Editing a minibinder against an AGE family epimerase/isomerase

The target is an AGE family epimerase/isomerase from Eubacteriales, possibly a single domain of it. Its site spans several helices and neighbouring loops.

Target sequence: MDAKYRIDTQENKKFMKDMTQSLLEFGKHFASPAGSAYYLGDDGTPCVDRPRETWITCRMAHVYSMGCMLGYPDSDKLVGKALKGLTGELRDKEFGGWYSGITSDGKILPNKQCYAHAFEILAASSAILARKIRFISCVPGNVDII

Starting binder, 88 residues: HRSSFSPESLKEVIRQLAEGDRSSDPAFGLFKFLEGIAEAFRSGELSREEFQDLLIILLLFTFKDIFRPSFSPFSYDEFFRLFEDFPD

Modelled complex:
Amino acid sequence: MDAKYRIDTQENKKFMKDMTQSLLEFGKHFASPAGSAYYLGDDGTPCVDRPRETWITCRMAHVYSMGCMLGYPDSDKLVGKALKGLTGELRDKEFGGWYSGITSDGKILPNKQCYAHAFEILAASSAILARKIRFISCVPGNVDII
Amino acid sequence: HRSSFSPESLKEVIRQLAEGDRSSDPAFGLFKFLEGIAEAFRSGELSREEFQDLLIILLLFTFKDIFRPSFSPFSYDEFFRLFEDFPD
């Protein structure tokens, strides 16, 4: 067993921390003006010609909720953007649940996929946990969620 | 005193995430794992450093699952090699 591939070595802990920071930086431009999440290109640029989708938006709420707990700057604001999308344009306010997405020209994709709703639960739960753990002092604010 | 976070339970979560399953089970597993480490941290079973180390692992697996088609800042082979040394 090669010790440099163990997760508990100082070299590998630093590698994972550096990777985490790079990934959080990569994903931080996900939000549309309405808060729903774009697919991201290879450099983190939003793919504005692709639909904004609920499952991506939920996972961004989850990821940046963990960013809050890790002290990554502005993560609380990014969670807020994702939750704005989930409580706004992605929500089917008439019949309940969430659409699968919205096309670049504003067409609702009304198909409500089971796994998208599971990730919506994950997003809300992660945001609640981040607020409970917010003793990480560099993360300001309070985000009300569902 | 940390029985909820044995190498076997973590290895199973990692395996499920690495398979790229889009069903509800991986999402529920992510939540249960996050809830568990958060509660262990609040109760004092995990130190702040231990909690942050586990959060980093969870985030990297979640990121792989979320950004898989559009982002790879390093080889997923390099990432998964970090977890091959978990005891069975």
């Amino acid at each position: 067993m090669d010790a440099k591939y163990r997760i508990d070595t100082q070299e590998n802990k630093k590698f994972m921390k550096d990777m985490t920071q790079s990934l959080l930086e990569f994903g931080k431009h996900f939000a549309s003006p309405a808060g729903s999440a774009y697919y991201l290109g290879d450099d983190g640029t939003p793919c504005v010609d692709r639909p904004r989708e609920t499952w991506i938006t939920c996972r961004m709420a989850h990821v940046y909720s963990m960013g809050c707990m890790l002290g990554y700057p502005d993560s609380d604001k990014l969670v807020g953007k994702a939750l704005k999308g989930l409580t706004g344009e992605l929500r089917d306010k008439e019949f309940g649940g969430w659409y699968s997405g919205i096309t670049s020209d504003g067409k609702i994709l009304p198909n409500k996929q089971c796994y998208a709703h599971a990730f919506e639960i994950l997003a809300a739960s992660s945001a609640i946990l981040a607020r409970k753990i917010r003793f990480i002092s560099c993360v300001p604010g309070n985000v009300d969620i569902i | 005193h940390r029985s909820s976070f044995s190498p076997e339970s973590l290895k199973e979560v990692i395996r499920q995430l690495a398979e790229g399953d889009r069903s509800s089970d991986p999402a529920f597993g992510l939540f249960k794992f996050l809830e568990g480490i958060a509660e262990a941290f609040r109760s004092g079973e995990l130190s702040r450093e231990e909690f942050q180390d586990l959060l980093i692992i969870l985030l990297l697996f979640t990121f792989k699952d979320i950004f898989r088609p559009s982002f790879s800042p390093f080889s997923y082979d390099e990432f998964f090699r970090l977890f091959e040394d978990f005891p069975d």

All structures and binding changes here come from a computational model, with nothing measured. Every edit is made to the binder, on the current lead.

1. Q: The starting design has no reliable placement on the target, so its contacts are unknown. Might F31Y in helix 2, with R48W and L60F in helix 3, weaken binding? A: Not weaker, just about equivalent in the prediction, and the edits are dropped. Tyr31 meets target Ile121 and Ser125, Trp48 meets target Ile133 and Ile136, and Phe60 lies against target Met16, Met19, Thr20 and Leu23. These plausible contacts do not explain the lack of gain.

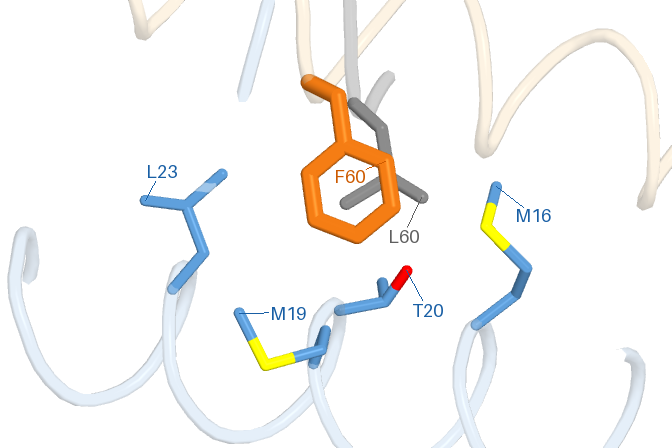
L60F, with the old side chain gray, the new one orange, and target Met16, Met19, Thr20 and Leu23 blue. Throughout, dashed lines are the polar contacts of just the one model drawn; a bond that most other predictions lack is treated as absent in the text.

2. Q: Consider F63M in helix 3, where the phenylalanine has no established partners. Does it raise, lower or preserve binding? A: It roughly preserves predicted binding. Trading the ring for a flexible chain leaves the placement unresolved, and the starting design stays.

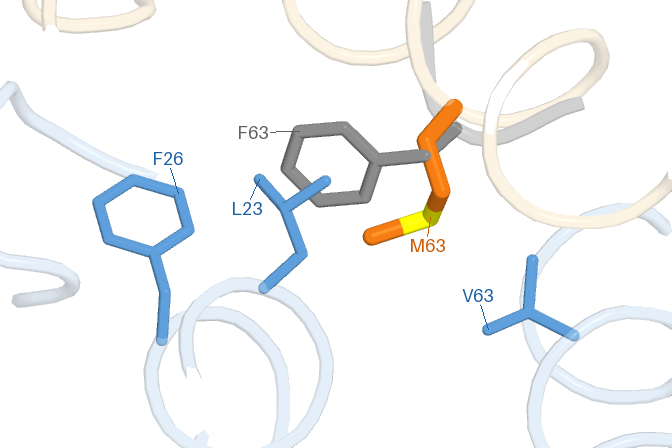
F63M beside target Leu23, Phe26 and Val63.

3. Q: F41M, I66N and L82I alter helices 2, 3 and 4, again without known contacts. Is this variant predicted to bind more strongly? A: No, it appears comparable. It still has no dependable docking position and is set aside.

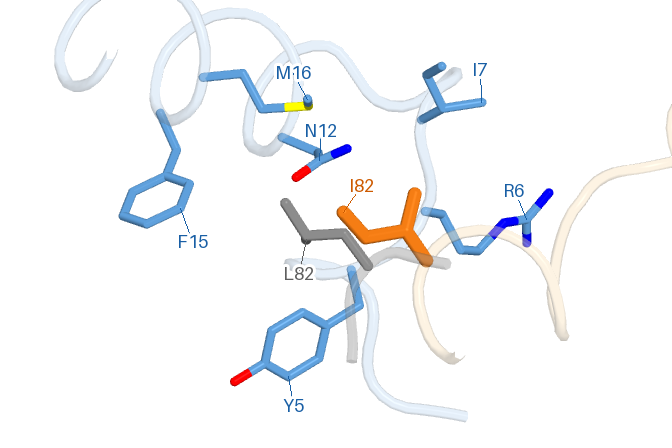
L82I near target Tyr5, Ile7, Phe15 and Met16.

4. Q: L58M and L60V in helix 3, and F67Y in the following loop, also replace residues with unknown partners. Might they weaken binding? A: Not weaker; far stronger, in fact, by prediction, and this becomes the current lead. Met58 rests on target His62 and Met66, and Val60 on target Met19 and Leu23. Tyr67 nestles among target Phe26, Tyr39, Leu40 and Met60 and hydrogen-bonds to the target's Tyr38 backbone. Its added hydroxyl may anchor the ring in this hydrophobic patch, but no edit can be credited alone.

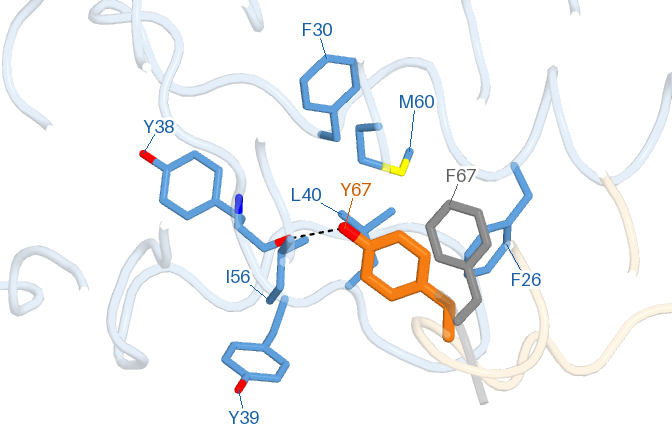
F67Y among target Phe26, Tyr38, Tyr39, Leu40 and Met60.

5. Q: Consider L59Y in helix 3, where the leucine touches target Thr20, Leu24, Val63 and Met66. Does it raise, lower or preserve binding? A: It lowers predicted binding sharply, so leucine stays. The binder can no longer be placed reliably, probably because tyrosine is too bulky and polar for this pocket between helices.

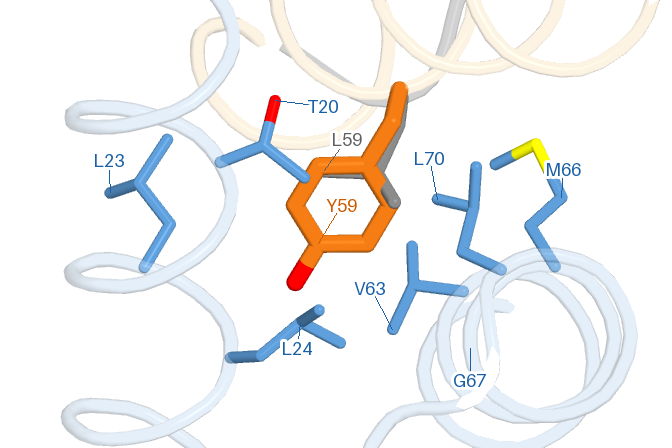
L59Y among target Thr20, Leu24, Val63 and Met66.

6. Q: F83N replaces a helix 4 ring that touches target Ile7. Is it predicted to bind more strongly? A: No, it appears to bind far more weakly and is discarded. Its placement becomes uncertain, suggesting that small, polar asparagine cannot supply the ring's hydrophobic packing.

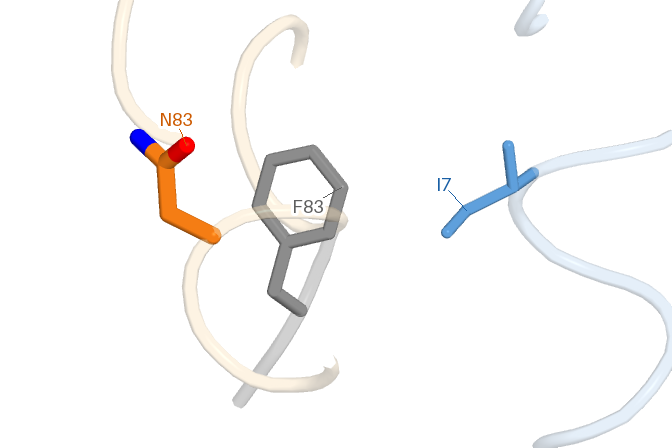
F83N near target Ile7, with the variant overlaid on the earlier design's pose.

7. Q: Binder Ile37 in helix 2 has no consistent target partner, Gln52 in helix 3 touches target Leu70, and the binder's loop residue Phe74 covers target Phe15, Asp18, Met19 and Ser22. Might I37L, Q52E and F74M weaken binding? A: Yes, greatly, in the model, and none is kept. Leu37 remains unengaged, Glu52 retains target Leu70, and Met74 reaches only target Phe15. Binder Tyr76 and Phe79 also lose contacts. Thinner aromatic packing may outweigh gains elsewhere, though the edits' effects cannot be separated.

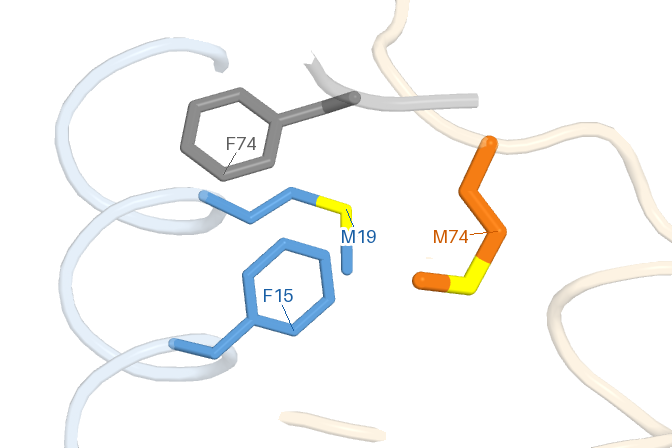
F74M near target Phe15 and Met19, with the old binder overlaid on the new pose.

8. Q: Consider S70H, at a loop serine whose backbone hydrogen-bonds to that of target Asp42. Does binding rise, fall or hold? A: Predicted binding falls steeply, so serine remains. No trustworthy placement emerges; perhaps the larger side chain keeps the two backbones apart.

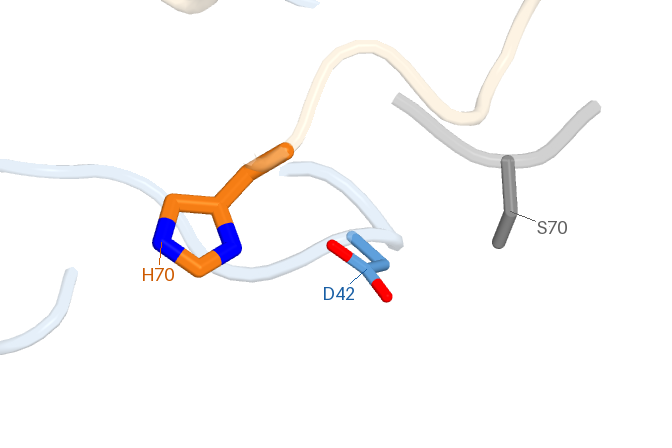
S70H near target Asp42, with the variant overlaid on the earlier design's pose.

9. Q: D53R reverses the charge of a helix 3 aspartate that forms a salt bridge with target Lys13. Is it predicted to bind more strongly? A: Yes, it appears to bind far more strongly and becomes the current lead. Arg53 lies along target Ile7 and Lys13, hydrogen-bonding to target Asn12 and the Ile7 backbone. Arginine's reach and hydrogen-bond donors probably more than repay the lost bridge. Elsewhere, binder Phe28 and Phe31 gain contact with target Ile121, while some other packing is lost.

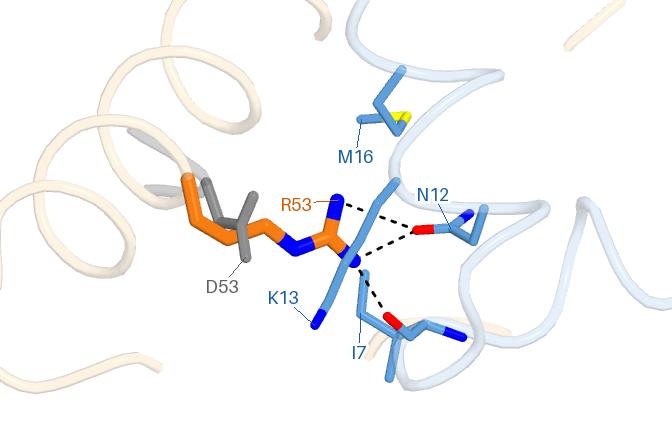
D53R beside target Ile7, Asn12, Lys13 and Met16.

10. Q: Binder Asp65 in helix 3 forms a salt bridge with target Arg59. Might D65M weaken binding? A: Yes, the model gives a much weaker binder, and aspartate stays. Met65 only grazes target Trp55 and Arg59. Losing the charge pair is the likely cause, since methionine offers little packing in return.

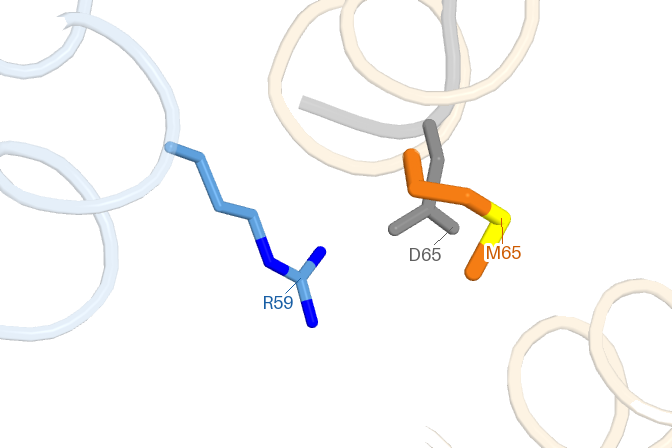
D65M beside target Arg59.

11. Q: Consider S24M, S70R and L82W. Binder Ser24 in helix 2 hydrogen-bonds to the target's Cys114 backbone, Ser70 to the target's Asp42 backbone, and Leu82 touches target Tyr5. Do the edits raise, lower or preserve binding? A: They lower predicted binding greatly and are dropped. Trp82 spreads across target Lys4, Tyr5, Glu11, Asn12 and Phe15, but Met24 has no lasting partner and Arg70 merely brushes target Asp42. The serines' lost hydrogen bonds may dominate, consistent with S70H.

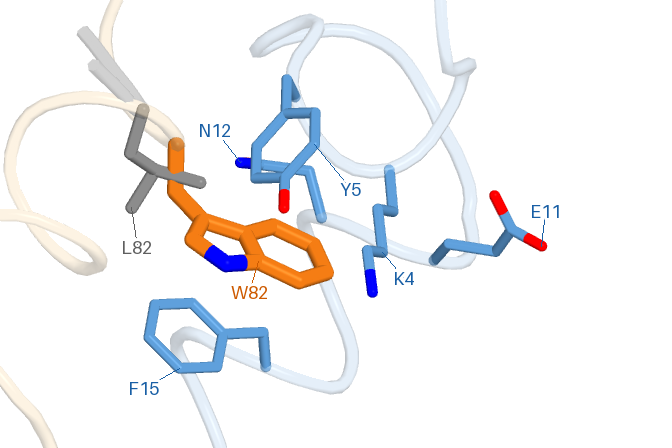
L82W near target Tyr5, Asn12 and Phe15, with the old binder overlaid on the new pose.

12. Q: Binder loop residue Arg22 hydrogen-bonds to target Tyr115, Ile56 in helix 3 touches target Met16, Lys17 and Leu70, and binder Asp85 in helix 4 lacks a regular partner. Is the R22K, I56M and D85S variant predicted to bind more strongly? A: No, it appears comparable, and the current lead stands. Lys22 touches target Tyr115 without the bond, and Met56 exchanges target Met16 for Thr20. Ser85 meets target Arg6 and bonds to the target's Ile7 backbone. Gains and losses may cancel.

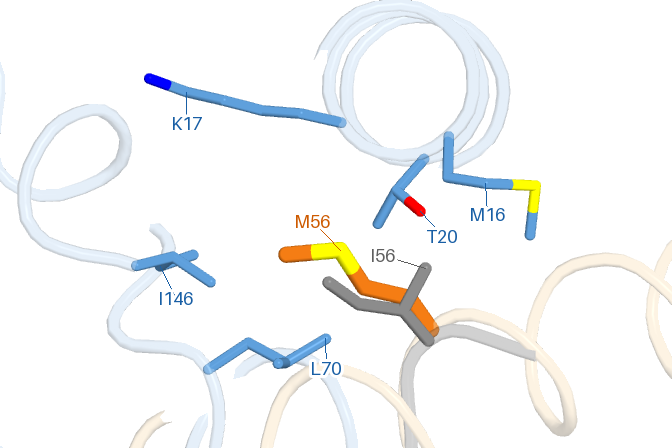
I56M among target Met16, Lys17, Thr20 and Leu70.

13. Q: Binder Ala27 in helix 2 sits against target Ala118 and Phe119. Might A27I weaken binding? A: Yes, predicted binding is weaker, so alanine stays. Ile27 adds target Tyr115, but distant contacts shift, and binder Thr62 loses its backbone hydrogen bond to target Arg59. The branched side chain may nudge the binder out of its fit.

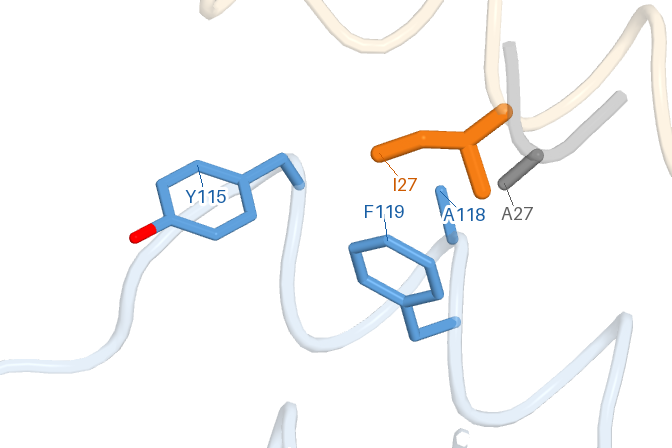
A27I beside target Tyr115, Ala118 and Phe119.

14. Q: Consider D21P, A38V and L82M. Binder loop residue Asp21 skims target Tyr115, Ala38 in helix 2 touches target Leu129, and binder Leu82 meets target Tyr5. Does binding rise, fall or hold? A: It falls in the prediction, and the edits are left behind. Pro21 has no stable contact, Val38 moves to target Met69 and Ile133, and Met82 adds target Phe15 and Met16. Binder Phe31 and Val60 lose some packing and Thr62 loses its backbone bond, which may outweigh the additions. The responsible edit is unclear.

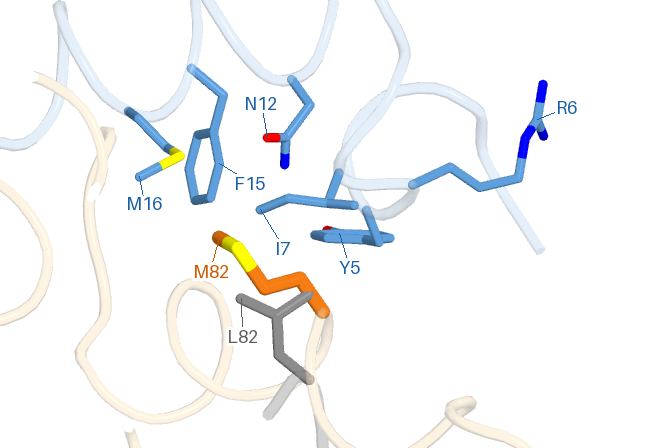
L82M near target Tyr5, Phe15 and Met16.

15. Q: F63P replaces a helix 3 ring now surrounded by target Leu23, Phe26, Gly27, Met60 and Val63. Is it predicted to bind more strongly? A: No, it appears to bind far more weakly and is rejected. The binder loses its defined placement. Proline probably both empties the pocket and distorts the helix, since it lacks a backbone amide hydrogen.

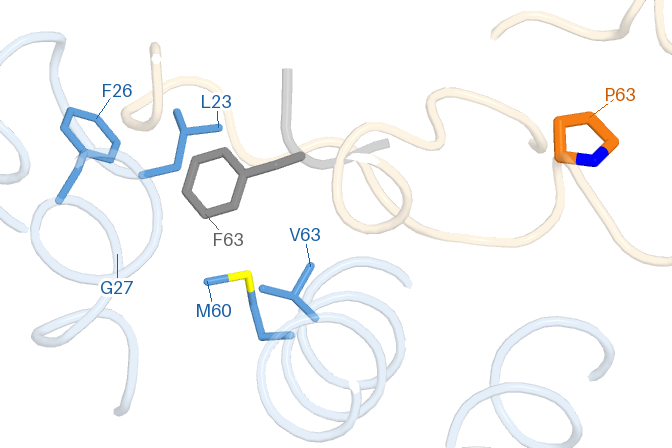
F63P near target Leu23, Phe26, Met60 and Val63, with the variant overlaid on the earlier design's pose.

16. Q: Binder Thr62 in helix 3 makes a backbone hydrogen bond to target Arg59. Might T62D weaken binding? A: Yes, computed binding is far weaker, and threonine stays. Asp62 forms a salt bridge with target Arg59, hydrogen-bonds to target His62 and touches target Val63. However, binder Phe28 and Phe31 lose target Ile121, and binder Arg42 approaches the like-charged target Lys132. These shifts, and perhaps the burial of a charge, may cost more than the new bonds provide.

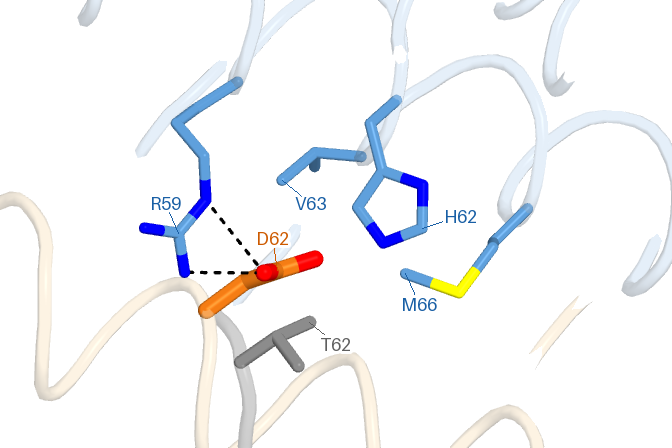
T62D beside target Arg59, His62, Val63 and Met66.

The best design overall carries D53R, L58M, L60V and F67Y. It has a confidently modelled interface and is predicted to bind far better than the start.

Final sequence: HRSSFSPESLKEVIRQLAEGDRSSDPAFGLFKFLEGIAEAFRSGELSREEFQRLLIIMLVFTFKDIYRPSFSPFSYDEFFRLFEDFPD

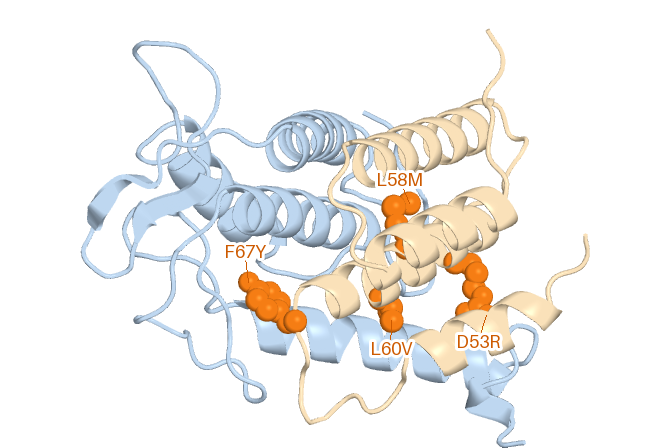
The final complex, with the target pale blue, the binder pale orange and side chains that differ from the start as orange spheres.

The predictions favor a hydrophobic helix 3 on the binder, with Met58, Leu59, Val60 and Phe63 against the target helices bearing Met19, Leu23, Val63 and Met66. Binder Tyr67 adds a ring that can also hydrogen-bond, though its benefit is seen only together with Met58 and Val60. Helix 2 lays further hydrophobic side chains along target Ala118 to Leu129.

Around this core, the predictions favor a long hydrogen-bond donor at binder position 53, an acid at 65 facing target Arg59, small residues at 27 and 70, neutral threonine at 62 and phenylalanine at 83. Less directly, they support serine at 24 and an aromatic ring at 74. They disfavor tyrosine at 59, proline at 63, and added bulk or charge that wins local contacts while disturbing the rest of the interface.